The target is a DUF2914 domain-containing protein from Thermoanaerobaculum.

Target sequence: MAKKGLLAVACGVLLATGLWAAEPQATAVVGTGVENRQPQGVGEEFPSQVGALFCFSEVKNYEGTLLHVWFHGEKEVARIELPVKGERFRTWSKKRIPASWTGPWRVEVQTADGKVLAEAKFTVKD

Starting nanobody (VHH), numbered sequentially along the chain: QVQLVESGGGLVQAGDSLTLSCAASGRTFSIYAMGWFRQHPGKEREFVASIGRSGRYTYYADSVKGRFTISRDDVKNMVYLQMNSLKPEDTAVYYCAADDEGAGGRYEDDYDYWGQGTQVTVSS

Backbone model:
């Protein structure tokens, strides 16, 4: 197995310029639950009485802290730090949804330094 | 699952500083986002400050921004609220709160676990 390391020279890892790191990638979906690390009840519209929602991400080529930043309209209302490791990692966050907070929502999936990798939009309706 | 005990309250003069402490016991402290709230006599509890799981992200109510600082020590399982330039209107019972979902929200309903509160009285 060749690690994505470098070995150069007379020594074979080299090299450096011929070896490129893959870019971080993520997905984002919102649903009503998570079971066995799988999102449940995925959708883009939810009733105001839903109580709580989950944002589920699969993340590739990124290690460290992933952020789920939840917005109601334009207002950031939660910023949840999620540790991720390895080449492919599944993770999620849960947000309680007050029934009066209807209208558009979104969750941005970001790296720790603020790069947005994915976004899930949804609406909470009466 | 987690117990929270505040300490450090008392009577101080306007302009003084005071540090509140919150000791956490029970489940692993590092999974919680933590917050401080306060309740003035006859009023609903209001948000003061919150800090995320890692300590990297903090939020403050406008009325305390620039004067109060929240911090955490995950080795000692402690959360602190450093209160500087205290005013009579800071007089309240201060509560420590914990959120095991890690949201670090600014609303009472985001927190599952609460301490008993500690009184801070600021005289003019």
């Amino acid at each position: 197995m060749a690690k994505k390391g470098l070995l150069a020279v007379a020594c074979g890892v080299l090299l450096a310029t011929g070896l490129w790191a893959a870019e971080p990638q993520a997905t984002a979906v919102v649903g009503t639950g998570v079971e066995n690390r799988q999102p449940q009840g995925v959708g883009e519209e939810f009733p105001s009485q839903v109580g709580a929602l989950f944002c589920f991400s699969e993340v590739k080529n990124y290690e460290g802290t992933l952020l789920h930043v939840w917005f109601h309209g334009e207002k950031e209302v939660a910023r949840i730090e999620l540790p991720v490791k390895g080449e492919r990692f599944r993770t999620w966050s849960k947000k309680r949804i007050p029934a009066s907070w209807t209208g558009p929502w979104r969750v941005e999936v970001q790296t720790a330094d603020g790069k947005v990798l994915a976004e899930a939009k949804f609406t909470v309706k009466d | 699952q987690v117990q929270l005990v505040e300490s450090g309250g008392g009577l101080v003069q306007a302009g003084d500083s005071l540090t509140l402490s919150c000791a956490a016991s029970g489940r692993t402290f590092s999974i919680y986002a933590m917050g401080w709230f306060r309740q003035h006599p006859g009023k609903e509890r209001e948000f003061v400050a919150s800090i995320g799981r890692s300590g990297r992200y903090t939020y403050y109510a406008d009325s305390v921004k620039g004067r109060f600082t929240i911090s955490r020590d995950d080795v000692k399982n402690m959360v602190y609220l450093q209160m500087n330039s205290l005013k009579p209107e800071d007089t309240a019972v201060y509560y420590c709160a914990a959120d095991d979902e890690g949201a670090g929200g600014r609303y009472e309903d985001d927190y599952d676990y609460w301490g008993q509160g500690t009184q801070v009285t600021v005289s003019s």

All structures and binding effects described here are computed predictions, not measurements.

The first trial combines R53K and D109E. In the binder's CDR2, R53 hydrogen-bonds to target E81 through its backbone and also bonds to the E81 backbone, while D109 in CDR3 only grazes target R96. The pair appears to impair predicted binding severely. The variant has no reliable placement on the target, so its contacts cannot be read. Both substitutions preserve charge, which suggests that side-chain shape matters at one or both positions.

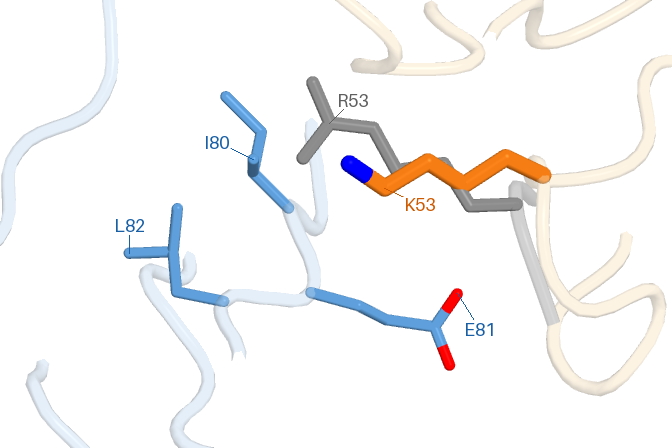
R53K beside target I80, E81 and L82, with the old side chain in gray, the new one in orange and target residues in blue. The close-ups each come from a single predicted structure, whose polar contacts are dashed; the text goes by what most predictions agree on, which may be fewer bonds.

The next trial makes S54E and G102E. Binder S54 hydrogen-bonds to target E81 through both backbone and side chain, and G102 in CDR3 lightly contacts target R79 and I80. In the model, this variant performs much worse than the parent sequence, with no dependable pose. A glutamate at 54 may be repelled by E81, and one at 102 may crowd the interface.

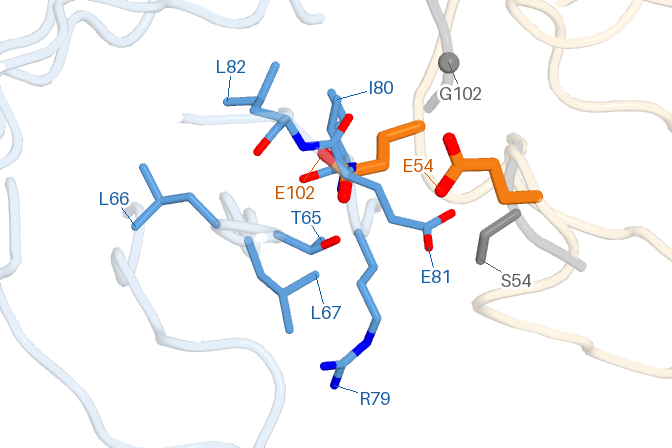
S54E and G102E laid onto the parent pose, near target T65 to L67 and R79 to L82.

E101H, G105A and Y107A all fall in CDR3, where E101 rests against target K94, G105 brushes V77 and Y107 lies against W101. The modelled interface is plausibly less stable afterward. H101 keeps the K94 contact, but A105 and A107 touch the target only lightly. Binder Y59 shifts its hydrogen bond to the backbone of target R79, and binder R106 comes close to the positive target K75. This repulsion and the lost aromatic packing could both contribute.

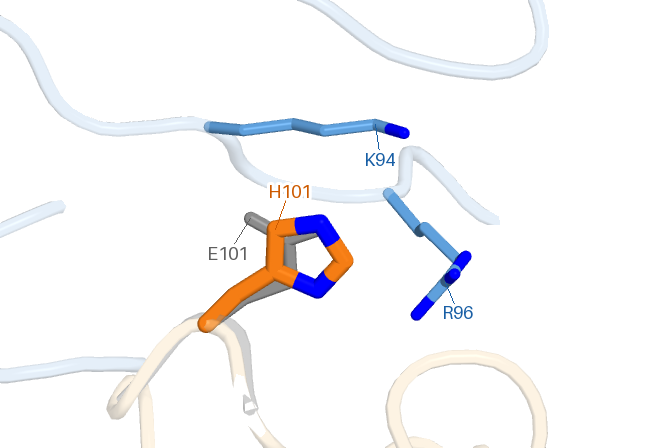
E101H beside target K94 and R96.

Binding is next evaluated for S54G with Y107F, which alter the serine bonded to target E81 and the tyrosine lying against target W101. The pair is predicted to hurt binding badly, and the complex cannot be modelled with confidence. Each substitution removes a hydroxyl. Losing the one at 54 is the more obvious suspect because it bonds to E81, but the effects are not separated.

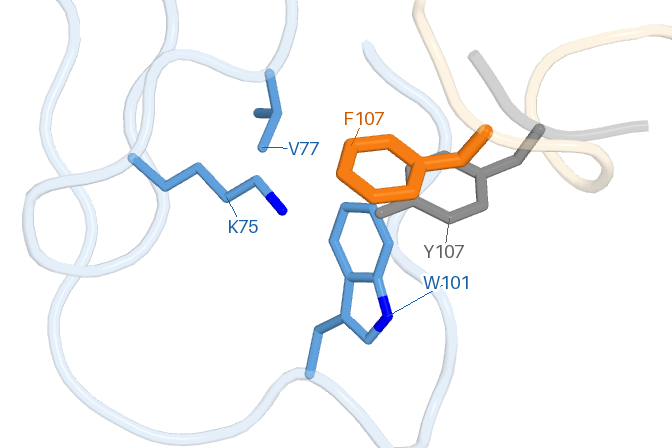
Y107F among target K75, V77 and W101.

The following trial brings together E101A, A103S and E108R in CDR3. E101 contacts target K94, A103 sits against I80, and E108 has no lasting target contact. The set appears to improve predicted binding and becomes the parent sequence. S103 keeps the I80 contact and adds a backbone-to-backbone hydrogen bond with target R79. A101 only skims I80 and K94, and R108 still makes no stable contact. A closer fit of the loop along the target strand may explain the gain, though no single substitution can be credited.

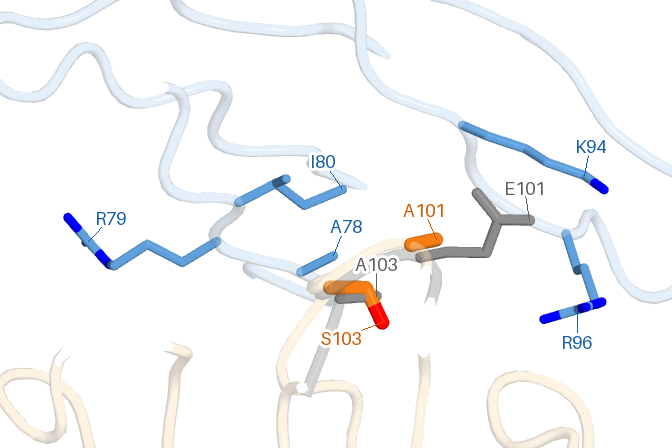
E101A and A103S near target A78, R79, I80, K94 and R96.

Y59N, G102S and Y107F are then tried together. Y59 in CDR2 hydrogen-bonds to target E76 and R79, and G102 lies lightly against R79 and I80. Y107 now bonds to target K75 and contacts V77 and W101. The variant performs far worse than the parent sequence in the prediction, and its position on the target is uncertain. Phenylalanine cannot keep the K75 bond, asparagine may be too short at 59, and serine may restrict the loop at 102.

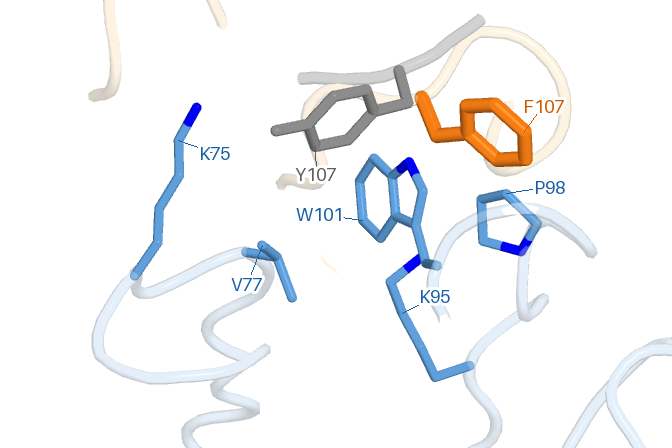
Y107F with target K75, V77, K95, P98 and W101.

Another trial combines S54N, Y57E and D109Y. S54 bonds to target E81, Y57 in CDR2 lies across L67, R79 and E81, and the D109 backbone bonds to R96. The computed interface is plausibly much less stable, and no trustworthy pose emerges. Y57E is a likely contributor, since it replaces a broad packing surface with a negative charge next to E81.

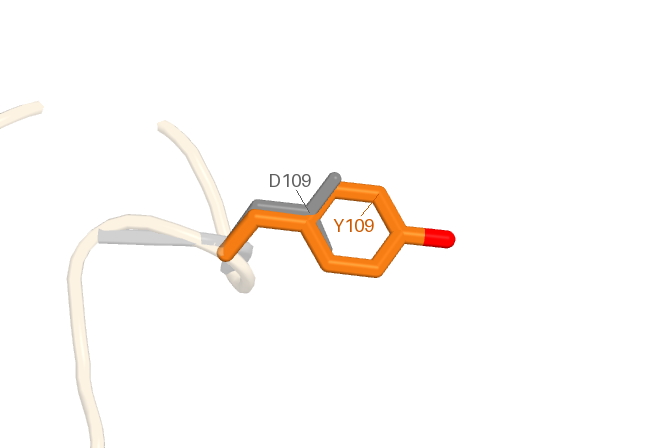
D109Y laid onto the parent pose, with no target residue close enough to be drawn.

Binding is then evaluated for Y59K with Y111F. Y59 leans on target E76 and hydrogen-bonds to it and to R79, whereas Y111 in CDR3 has only marginal contact with R96. The pair greatly helps predicted binding and is carried forward. K59 forms a salt bridge with E76, and F111 remains at the margin. Binder S103 loses its packing against target I80, and binder R106 its bond to the E76 backbone. The new charge pair plausibly outweighs these losses, but Y111F may also contribute.

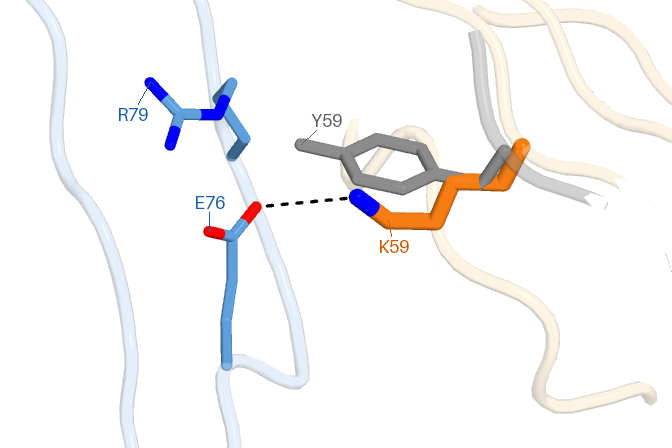
Y59K beside target E76 and R79.

The next substitutions are Y57N, A101I and D109W. Besides covering target L67, R79 and E81, Y57 now bonds to the backbone of A112. A101 skims target I80 and K94, and the D109 backbone bonds to R96. The set appears to impair predicted binding sharply, leaving no reliable pose. As with Y57E, removing the ring may cost important packing, although both trials also put a bulky aromatic at 109.

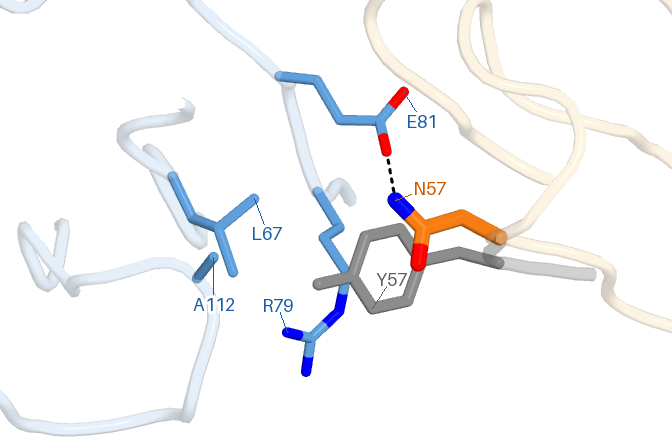
Y57N among target L67, R79, E81 and A112.

The next trial pairs the reversion K59Y with D99A and Y107E. K59 holds the salt bridge to target E76, and Y107 rests on target P98 and W101. D99 in CDR3, initially paired with target R96, no longer has a persistent contact. The variant is predicted to perform better than the parent sequence and replaces it.

The pose shifts. Y59 and A99 make no lasting contacts, while E107 still lies against W101. Binder R53 gives up its bond to the E81 backbone and settles against target E81 and P83. The backbone bond from binder S103 to target R79 disappears, and one forms between binder G102 and target K94. The gain may come from this rearrangement, in which neither lysine at 59 nor a ring at 107 is required.

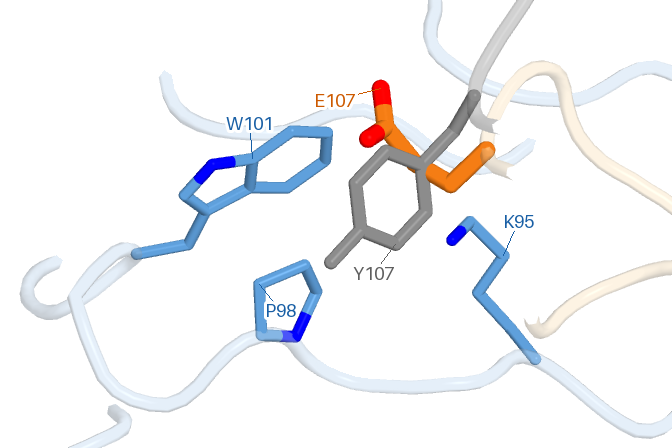
Y107E near target K95, P98 and W101.

S103V, G104V and D109G follow, all at lightly contacting CDR3 positions. S103 is near target I80 and K94, G104 near A78, I80, K94 and K95, and D109 near R96. The predicted interface is plausibly far less stable. V103 presses against I80, V104 contacts R79 and bonds to its backbone, and G109 stays peripheral. Binder Y59 regains contacts too. However, the G102 bond to K94 is lost, along with packing by binder R53 on target P83 and binder R106 on target E76. The branched valines may push the loop out of its favored position.

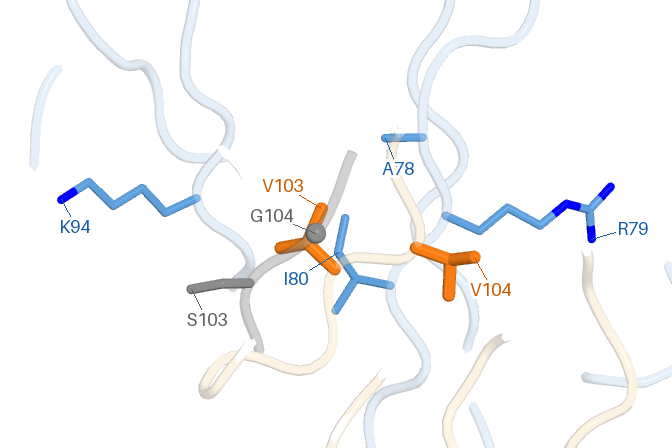
S103V and G104V near target A78, R79, I80 and K94, with the old binder laid onto the new pose.

Binding is next evaluated for S54N with S103G. S54 bonds to target E81, and S103 brushes I80 and K94. The pair hurts predicted binding. N54 keeps the bonds to E81, packs against it and adds a hydrogen bond to target T65, while G103 retains the light contacts. These contacts do not explain the decline; glycine may make the loop too flexible.

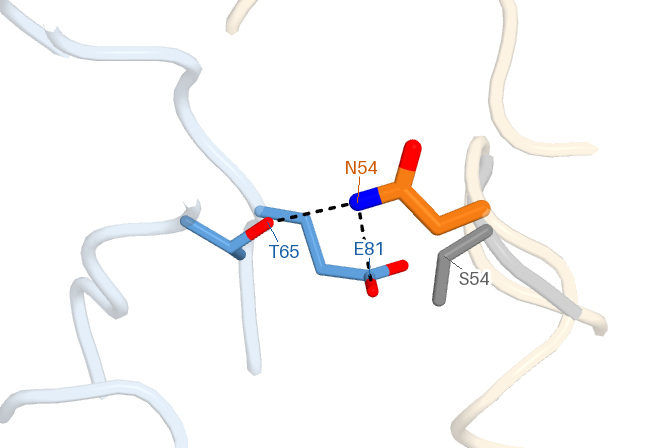
S54N beside target T65 and E81.

R53Q, G102I and G104E come next. R53 contacts target E81 and P83, G102 pairs with the K94 backbone, and G104 sits loosely among A78, I80, K94 and K95. Together they appear to impair predicted binding heavily, and the binder cannot be placed with confidence. The loop may lack room for large side chains in place of its glycines, and the loss of arginine could add to the effect.

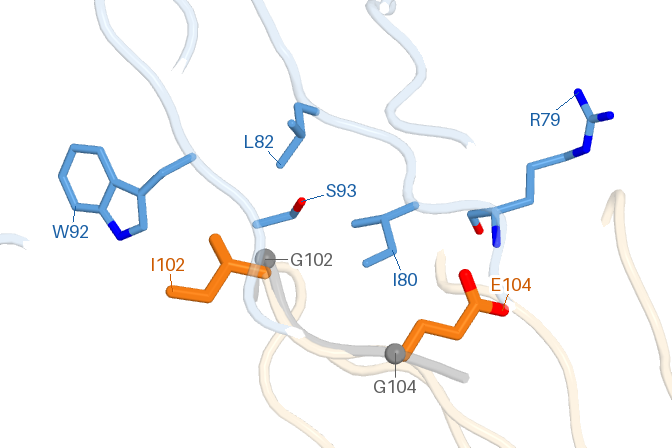
G102I and G104E near target R79, I80, L82, W92 and S93.

A further trial makes R53W, S54T and S103A. R53 lies against target E81 and P83, both it and S54 bond to E81, and S103 grazes I80 and K94. The variant performs worse than the parent sequence in the model. W53 preserves the packing and adds a bond to the E81 backbone, T54 keeps the serine's bonds, and A103 remains in light contact. The contacts offer no clear explanation, though losing a positive charge near E81 may matter.

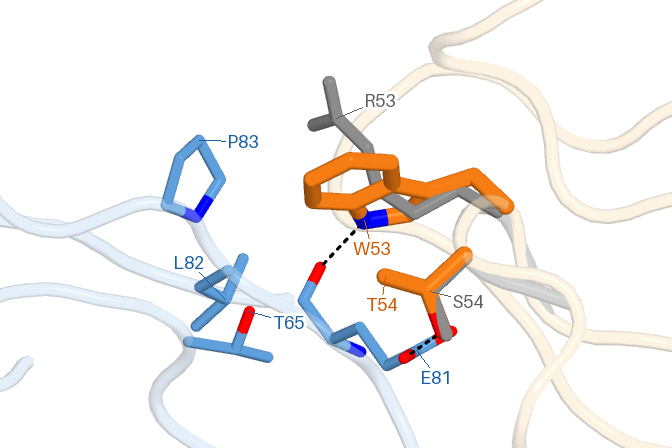
R53W and S54T with target T65, E81, L82 and P83.

R53K is then combined with D110K. R53 rests on target E81 and P83, and D110 in CDR3 forms a salt bridge with target K95. The modelled interface is plausibly much less stable, with no dependable pose. Reversing the charge at 110 likely turns attraction into repulsion, although R53K also featured in an earlier large decline.

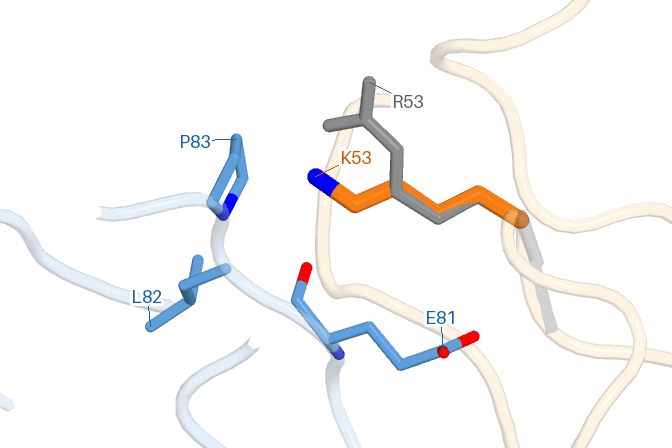
R53K laid onto the parent pose, beside target E81, L82 and P83.

The best design overall comes from the K59Y, D99A and Y107E trial. It differs from the start by D99A, E101A, A103S, Y107E, E108R and Y111F. It is predicted to bind far better than the starting nanobody, and its interface is modelled with confidence.

Final sequence: QVQLVESGGGLVQAGDSLTLSCAASGRTFSIYAMGWFRQHPGKEREFVASIGRSGRYTYYADSVKGRFTISRDDVKNMVYLQMNSLKPEDTAVYYCAAADAGSGGRERDDFDYWGQGTQVTVSS

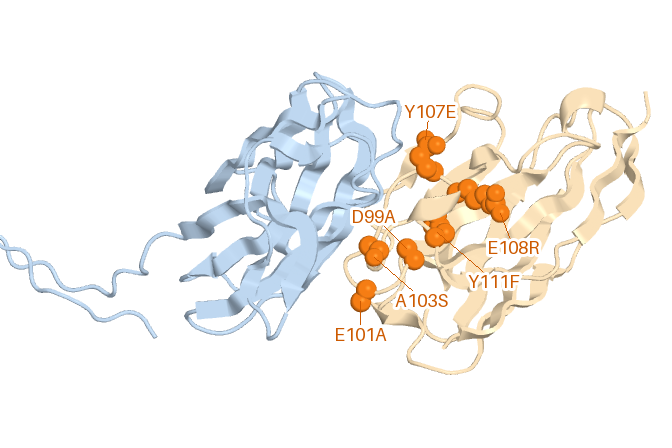
The final complex, with the target in pale blue, the binder in pale orange and side chains that differ from the start as orange spheres.

Against this target, the predictions favor a CDR2 gathered around target E81. Binder position 53 suits arginine, which lies against E81 and P83, and 54 suits a small hydrogen-bonding serine. Position 57 suits tyrosine, which covers target L67, R79 and E81 and bonds to the A112 backbone. In CDR3, they favor glycine at 102 for backbone pairing with target K94, with small residues at 103 and 104. A positive R106 pairs with target E76, and a negative D110 with target K95. Position 107 contacts target W101 and accepts glutamate, while 59 accepts tyrosine or lysine depending on the pose.

The predictions argue against replacing R53, S54 or Y57, adding bulk at 102 to 104, or placing like charges opposite target E81 or K95. Because every trial changes several residues, these preferences are inferred from combinations. Extra contacts alone are a poor guide, since several variants gain them and are still predicted to bind less well.